Target, a DUF2521 domain-containing protein from Cytobacillus: MTLITTFEDKRREKQLKYEKSVLKEISIKDLKEQVKHLFGSSRLLTGLMNHAGIEEACYDMAIEAYLLGAHYSHFGTSGETATTVQHRCKGDLTHFTNTLYHFFLYWAQNEEGAYSESLIYSCEQYIYSWWMEGFENGRKRHKLRLH

Starting binder, a 70-residue minibinder: HEFFGRLRRFAASSSLPKEELGIFDSLASLFNKALAHPDEKATKKEIAESGSLFLELLEKLQADPSFDDN

Predicted complex (target, then binder):
């Protein structure tokens, strides 16, 4: 019988509720501004600015990065720097960066080479900026709870 | 299932109408298909058409009472 409320079921429900509350923190205005900044940071992306559908991938990846930063924010309350905490989740941050980068290559049908290096730096900056925002706002929530 | 997976979970546990929930499912399916089959131009067009509603739906999710945690 697996119908009794298990510790695992309560953890999953709690995690979902936490993630939902973190989603409410994310500003639609900031999502738009950061995509606009991303598109201005690379000549390749500037050429893609008028492509409907691309922005939504950026918004989804921003939400993922923000939630990851919020998830790891409790390490900041135990004294770790943001840089140290980023190392703990470097695999996920690299994965998000590469996912966004390859999606842009798909839309651009880009030639390999010099343009790609500028693009991956832009993707990395976008992902890490959203991670940092989630981490810092998560630290604020933990500070309020310590007392 | 890289794109929109988390948003689909949020939408599934919300009080949004089923029609609006389906849009997140459609976006997730289309984006994942695009990554698996990069040669299909129809997928890009479908993404563009479905994606125009994304921010409106995200805003509705953020306003959903089931997302309040008290």
């Amino acid at each position: 019988m697996t119908l009794i409320t298990t510790f695992e079921d309560k953890r999953r429900e709690k995690q979902l509720k936490y993630e939902k509350s973190v989603l409410k923190e994310i500003s639609i205005k900031d999502l738009k501004e950061q995509v606009k900044h991303l598109f201005g940071s690379s000549r390749l992306l500037t050429g893609l600015m008028n492509h409907a559908g691309i922005e939504e991938a950026c918004y989804d990846m921003a939400i993922e990065a923000y939630l990851l930063g919020a998830h790891y924010s409790h390490f900041g309350t135990s004294g770790e720097t943001a840089t140290t905490v980023q190392h703990r989740c470097k695999g996920d941050l690299t994965h998000f960066t590469n996912t966004l980068y390859h999606f842009f290559l798909y839309w651009a049908q880009n030639e390999e080479g010099a343009y790609s290096e500028s693009l991956i730096y832009s993707c990395e900056q976008y992902i890490y900026s959203w991670w940092m925002e989630g981490f810092e706002n998560g630290r604020k929530r933990h500070k309020l709870r310590l007392h | 299932h890289e794109f929109f997976g988390r948003l689909r979970r949020f939408a599934a546990s919300s009080s949004l109408p089923k029609e609006e929930l389906g849009i997140f499912d459609s976006l997730a399916s289309l984006f994942n298909k695009a990554l698996a089959h990069p040669d299909e131009k129809a997928t890009k067009k479908e993404i563009a058409e479905s994606g125009s509603l994304f921010l409106e739906l995200l805003e509705k999710l953020q306003a959903d009472p089931s997302f309040d945690d008290n």

The site is mostly helical. On the target, it combines nonpolar side chains (Leu23, Ile28, Ile63, Leu67), aromatic rings (Tyr59, Phe103, Tyr106, Trp107) and charges (Glu19, Lys20, Lys24, Glu56, Asp60, Glu64). All structures and binding outcomes here are computed predictions, not laboratory measurements.

Each mutant is built on and compared with the reference, the best design so far, which is initially the starting binder. Residues belong to the binder unless labelled as the target's.

Q: What does F4Y/R9T/K44I do?

A: Phe4, in the opening loop, lies against target Glu56 and Asp60. Arg9 has no lasting contact, and Lys44 in helix 3 rests on target Tyr106 and Trp107. Computed binding is about unchanged, so the reference stays. Tyr4 hydrogen-bonds to target Glu56, Thr9 grazes target Leu16, and Ile44 retains only target Trp107. Small gains and losses may cancel.

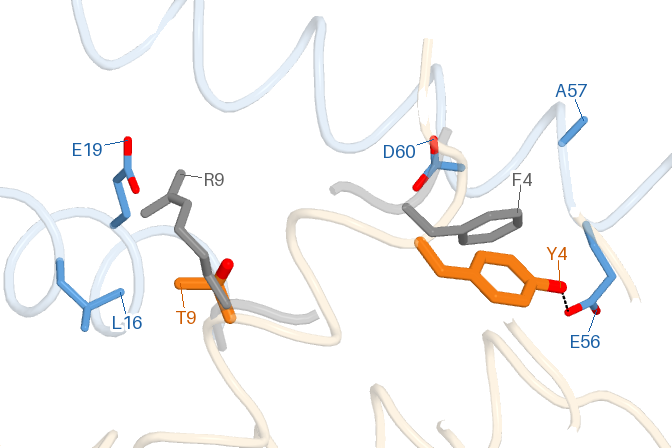
F4Y and R9T near target Leu16, Glu56 and Asp60, with old side chains gray, new ones orange and target residues blue. Here and below, any dashes link polar atoms that lie close in one sampled model; the text follows the consensus of the predictions, so the two can differ.

Q: How does F4A/F10V/F67K fare?

A: Besides Phe4, this replaces Phe10 in helix 1, which spans target Leu16, Glu19, Lys20, Leu23 and Leu67, and Phe67 in the tail, which covers target Lys20, Leu23 and Lys24. The mutant scores below the reference. Ala4 keeps just a backbone hydrogen bond, Val10 reaches only target Lys20 and Leu23, and Lys67 hardly touches. Removing the rings probably leaves too little surface buried.

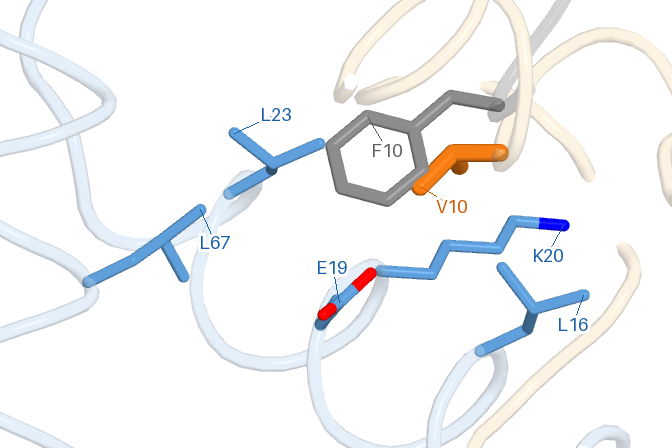
F10V beside target Leu16, Glu19, Lys20, Leu23 and Leu67.

Q: What about F3H/F4W/Q62S?

A: Phe4's neighbor Phe3 nestles among target Ala57, Asp60, Met61, Thr99 and Phe103. Gln62 in helix 3 hydrogen-bonds to the backbone of target Leu23 and Ile26. The modelled interaction gets weaker. The binder shifts, with His3 bonding to target Asp60 and Trp4 moving to target Leu68, Asp92 and Phe96. Ser62 seems too short for glutamine's bonds, and polar histidine may suit the largely nonpolar pocket poorly.

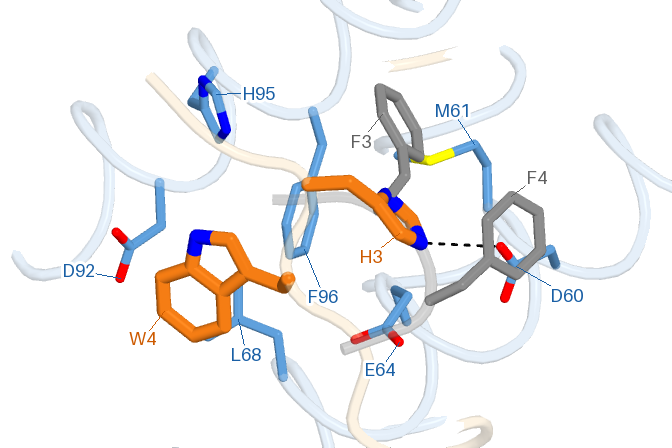
F3H and F4W near target Asp60, Glu64 and Phe96, with the old binder laid onto the new pose.

Q: What follows from L61R/F67D/D69T?

A: Leu61 in helix 3 skims target Leu23, Phe67 covers that same leucine, and Asp69 in the tail rests on target Ser21. Computed binding goes down sharply. The binder cannot be placed reliably, so its new contacts are unknown. Putting charges around an exposed leucine is a plausible cause.

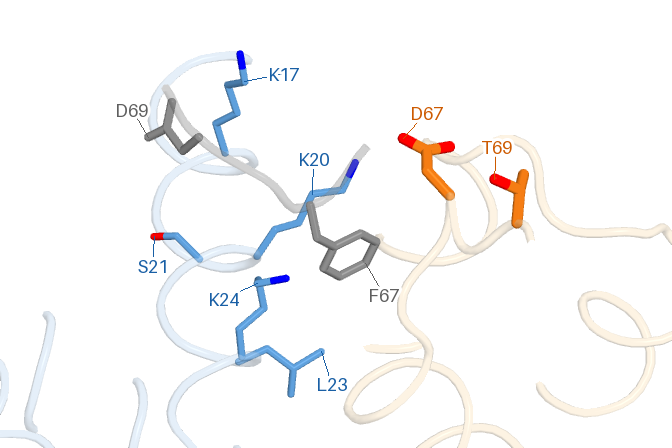
F67D and D69T near target Lys20, Ser21, Leu23 and Lys24, with the mutant laid onto the earlier pose.

Q: How does R6N/I47D compare?

A: Arg6 in helix 1 forms salt bridges with target Glu19 and Glu64, while Ile47 in helix 3 sits against target Gly53 and Trp107. The mutant is predicted to bind worse. Asn6 hydrogen-bonds to target Glu64 but has no charge to pair with it, and Asp47 only brushes target Ala52. Both charge pairing and nonpolar packing probably suffer.

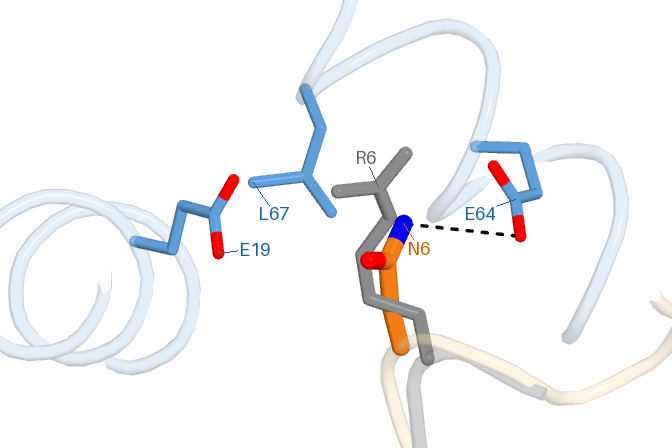
R6N beside target Glu19, Glu64 and Leu67.

Q: And I47Y/L58A?

A: Ile47 meets target Gly53 and Trp107, and Leu58, further along helix 3, fits among target Leu23, Ile28 and Ile63. This mutant is far inferior by the score. Tyr47 loses target Trp107, and Ala58 scarcely reaches target Ile28. Alanine likely leaves a gap in that hydrophobic cluster, though tyrosine may share the blame.

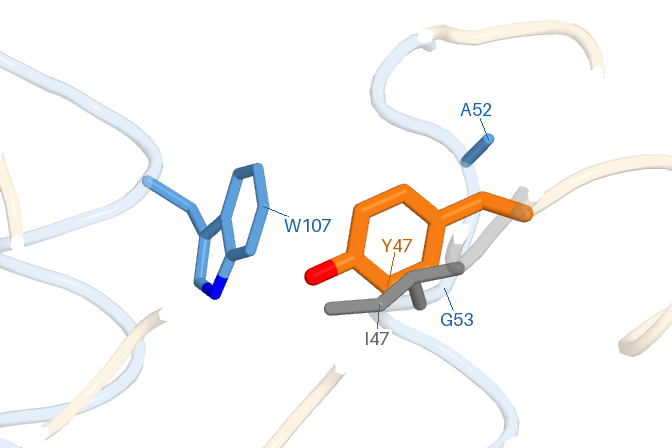
I47Y beside target Ala52, Gly53 and Trp107.

Q: What happens with E2D/R9Q/F10H?

A: Glu2 in the opening loop grazes target Asp60, Arg9 has no regular partner, and Phe10 covers the patch around target Leu16, Leu23 and Leu67. The modelled interaction gets much weaker. Asp2 and Gln9 barely engage. His10 hydrogen-bonds to target Glu19 but loses target Leu67, and Phe3 slips from its pocket. As with valine, the patch seems to miss a large nonpolar ring.

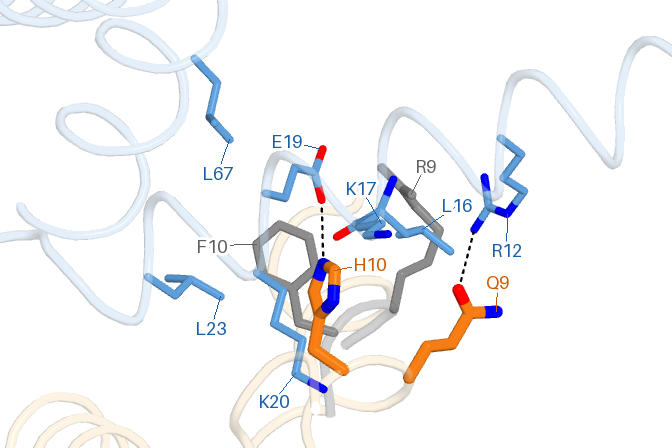
F10H and R9Q near target Leu16, Glu19, Lys20, Leu23 and Leu67.

Q: What is the effect of D39E/S50I?

A: Neither Asp39, in the loop after helix 2, nor Ser50 in helix 3 touches the target consistently. Computed binding goes up, and this mutant becomes the reference. The new side chains make no lasting contact either, although Phe31 gains target Gly53 and Glu56. The contacts do not clearly explain the result, which may be indirect.

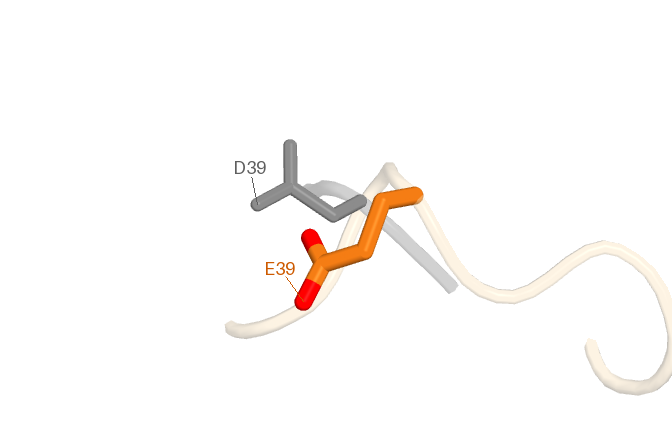
D39E, with no target residue close enough to be drawn.

Q: How does E20N/L55F do?

A: Glu20 in helix 2 has no stable target partner, while Leu55 in helix 3 leans on target Ile28, Lys32 and Tyr59. The mutant scores below the reference. Asn20 stays unengaged, and Phe55 keeps leucine's contacts while adding target Leu31. The contacts offer no explanation, and either edit could be responsible.

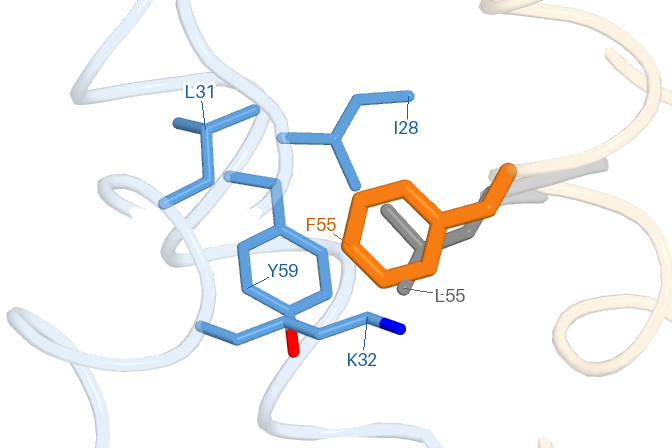
L55F beside target Ile28, Leu31, Lys32 and Tyr59.

Q: What does E2D/L55V bring?

A: Glu2 just brushes target Asp60, and Leu55 lies on target Ile28, Lys32 and Tyr59. Computed binding goes down. Asp2 has no consistent contact, neighboring His1 loses target His95, and Val55 holds only target Lys32. Valine is probably too short to span this surface.

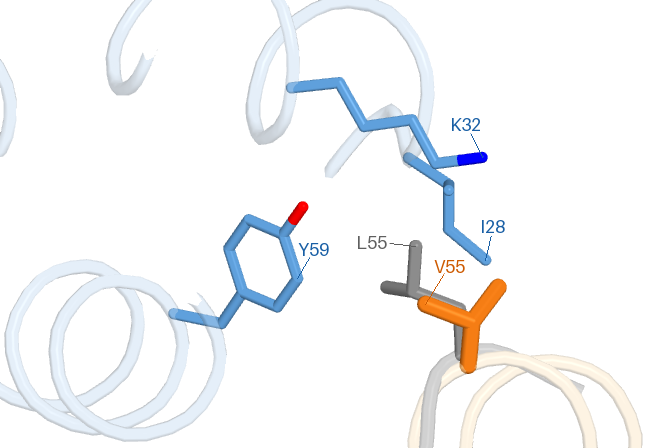
L55V beside target Ile28, Lys32 and Tyr59.

Q: Where does R6W/T43V/F54W land?

A: Arg6 pairs with target Glu19 and Glu64, the loop residue Thr43 has no fixed contact, and Phe54 in helix 3 rests on target Glu56 and Tyr59. The mutant scores far below the reference. Both tryptophans reach target Ile63, while Leu7 loses it, and Val43 skims target Tyr106. Arg9 picks up target Glu19, but Arg6's salt bridges are gone. Added bulk apparently cannot replace them and may crowd the interface.

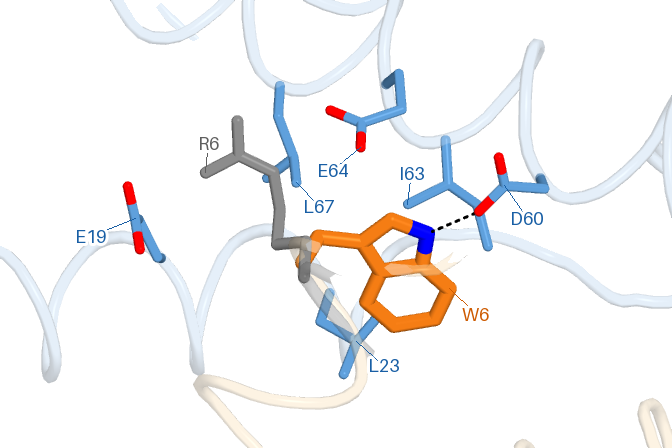
R6W among target Glu19, Leu23, Asp60, Ile63, Glu64 and Leu67.

Q: What comes of L7V/L58Y?

A: Leu7 in helix 1 and Leu58 both contact target Leu23 and Ile63, and Leu58 also meets target Ile28. Predicted binding is much worse. Tyr58 hydrogen-bonds to the backbone of target Leu23, but neither new residue reaches target Ile63, and Ser13 loses a bond to target Lys20. Together with the alanine mutant, this suggests that the cluster needs leucine's particular size and shape.

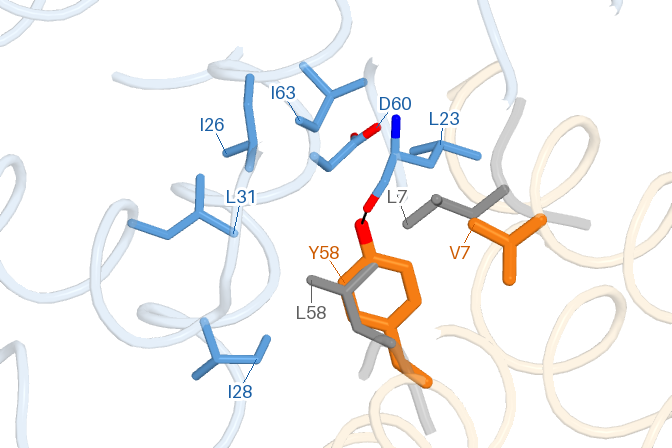
L58Y and L7V near target Leu23, Ile26, Ile28 and Ile63.

Q: How about L21M/G51S?

A: Leu21 in helix 2 makes no regular target contact, and Gly51 in helix 3 grazes target Glu56. The mutant is superior by the score and takes over as the reference. The edited positions touch no more than before, but Leu35 now settles against target Tyr106 and Trp107. Serine favors a helix more than glycine does, so a subtle change in the binder's fold may contribute.

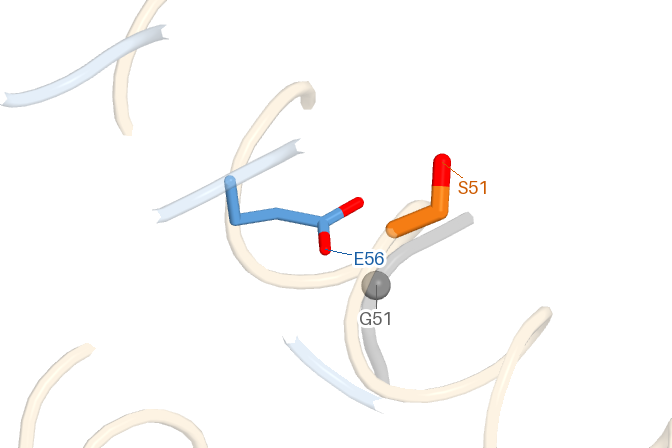
G51S beside target Glu56, with the old binder laid onto the new pose.

Q: What does E2I/L16N/L55F change?

A: Glu2 skims target Asp60, the loop residue Leu16 has no lasting contact, and Leu55 now touches only target Ile28. The modelled interaction gets stronger, so all three edits are carried forward. Phe55 spans target Ile28, Lys32 and Tyr59, Ile2 grazes target Asp60 and Thr99, and Asn16 remains free. Removing a negative charge near target Asp60 may help. L55F also appeared in a lower-scoring mutant, so it cannot take the credit alone.

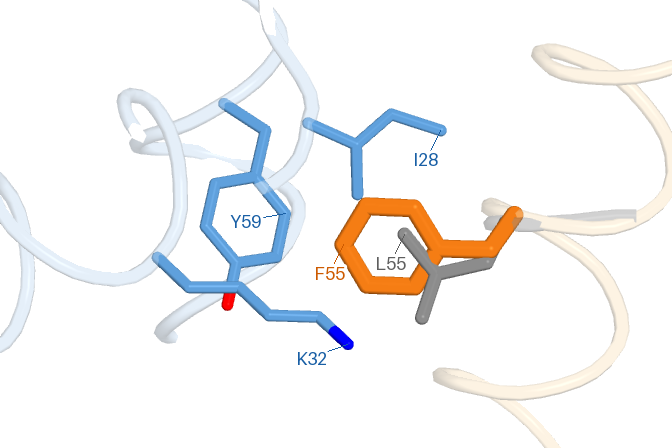
L55F beside target Ile28, Lys32 and Tyr59.

Q: How does F4M/L35M/L58R turn out?

A: Phe4 lies on target Glu56 and Asp60, Leu35 in helix 2 on target Tyr106 and Trp107, and Leu58 on target Leu23 and Ile28. Computed binding goes down steeply. No dependable binding arrangement emerges. Burying arginine's charge in the hydrophobic cluster is a likely cause, though the methionines are not tested separately.

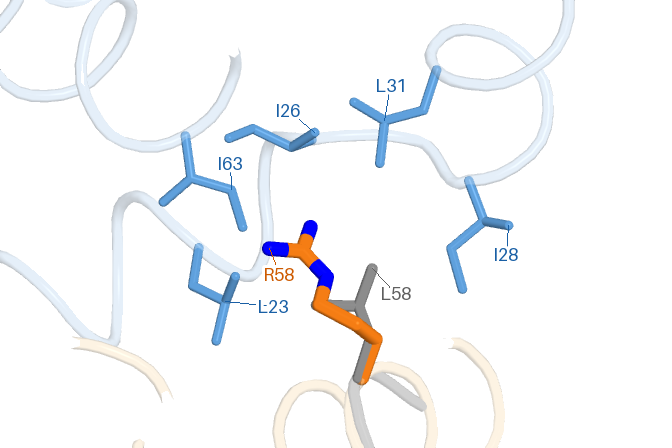
L58R near target Leu23, Ile26, Ile28, Leu31 and Ile63.

Q: What about R6I/P38V?

A: Arg6 bridges target Glu19 and Glu64, and Pro38, just after helix 2, sits against target Tyr106 and Trp107. The mutant is predicted to bind far worse. Its position on the target is uncertain. Isoleucine cannot pair with the glutamates, and losing proline may loosen the loop.

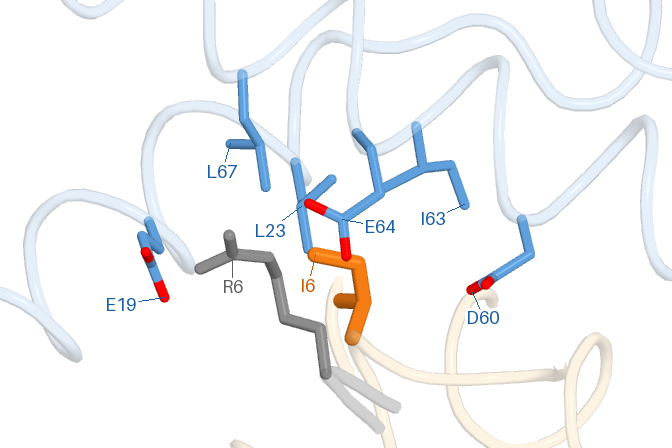
R6I near target Glu19, Glu64 and Leu67.

Q: What is the result of I2F/F3L/E40K?

A: Ile2 grazes target Asp60 and Thr99, Phe3 fills its pocket, and the loop residue Glu40 brushes target His51. The mutant scores about level with the reference, which is retained. Phe2 makes no lasting contact, Leu3 keeps target Ala57, Met61 and Phe103, and Lys40 gains a backbone hydrogen bond with target His51. Leucine seems an adequate filler, unless the new bond masks a loss.

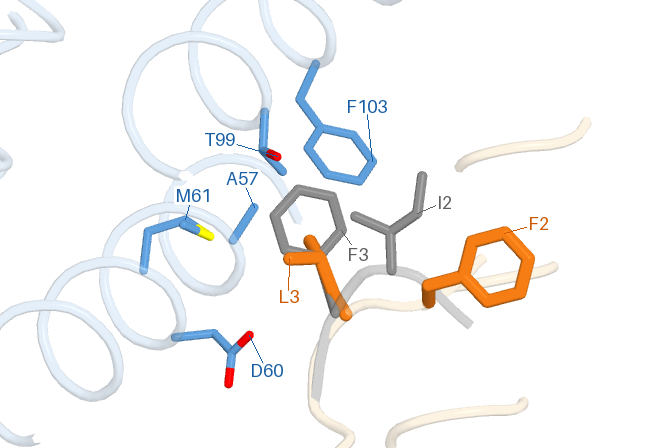
F3L and I2F near target Ala57, Asp60, Met61, Thr99 and Phe103.

Q: How does F3I/F54M/F67R perform?

A: Phe3 occupies the pocket by target Met61, Phe54 rests on target Glu56 and Tyr59, and Phe67 covers target Lys20, Leu23 and Lys24. The modelled interaction gets weaker. Met54 preserves its contacts, but Ile3 keeps only target Phe103, and Arg67 barely reaches target Lys17. Isoleucine may fit the pocket less well than leucine, and the lysines may repel arginine.

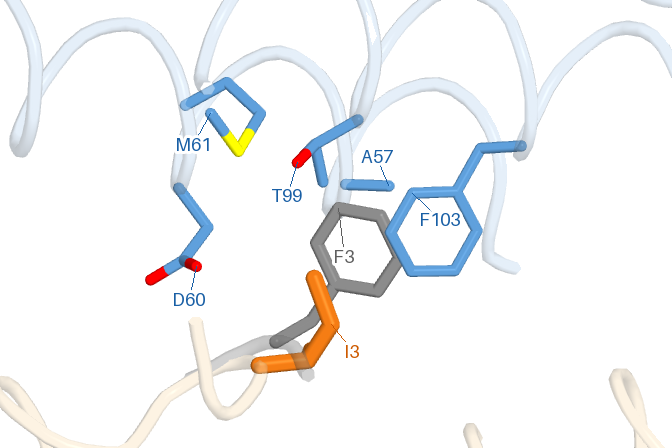
F3I beside target Ala57, Asp60, Met61, Thr99 and Phe103.

Q: What does F4N/K41E/F67W do?

A: Phe4 contacts target Glu56 and Asp60, the loop residue Lys41 skims target Asn50, and Phe67 lies over target Lys20, Leu23 and Lys24. By the score, the mutant is greatly inferior. Trp67 retains those partners and Glu41 meets target Asn50, but Asn4 hardly touches target Asp60. The missing ring at position 4 is a plausible cause, though not an isolated one.

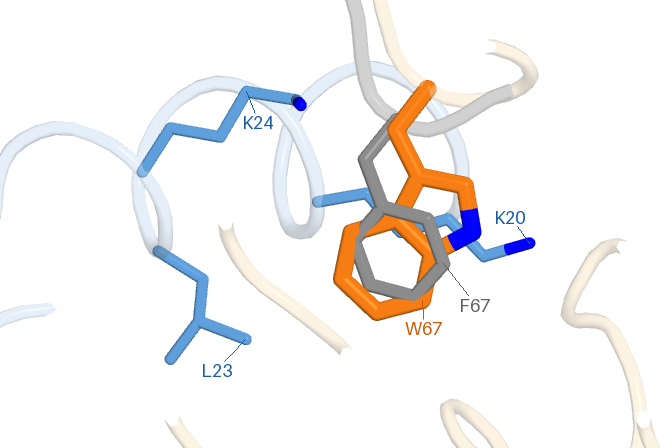
F67W beside target Lys20, Leu23 and Lys24.

The best design carries E2I/L16N/L21M/D39E/S50I/G51S/L55F. It has a confidently modelled interface and is predicted to bind far better than the starting binder.

Final binder: HIFFGRLRRFAASSSNPKEEMGIFDSLASLFNKALAHPEEKATKKEIAEISSLFFELLEKLQADPSFDDN

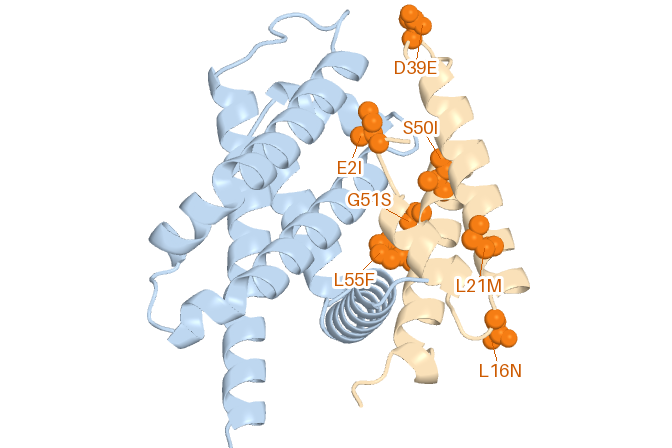
The final complex, with the target pale blue, the binder pale orange and side chains that differ from the start as orange spheres.

Since every mutant combines edits, the preferences at individual positions are inferences. The predictions favor a broad nonpolar face: Phe3, or perhaps leucine, in the pocket by target Met61 and Phe103; phenylalanine or tyrosine at position 4; Phe10 and Phe67 around target Lys20 and Leu23; and Leu58 against target Leu23 and Ile28. Phe54 and Phe55 cover target Tyr59, while Leu35 and Pro38 meet target Tyr106 and Trp107. Among polar contacts, they favor Arg6 between target Glu19 and Glu64, and Gln62 reaching the target's backbone.

The predictions disfavor removing the charge at position 6, resizing or charging position 58, placing small or polar residues at 4 or 10, and putting a charge at 67. The computed gains come with these anchors intact and with edits mostly at positions that had little target contact.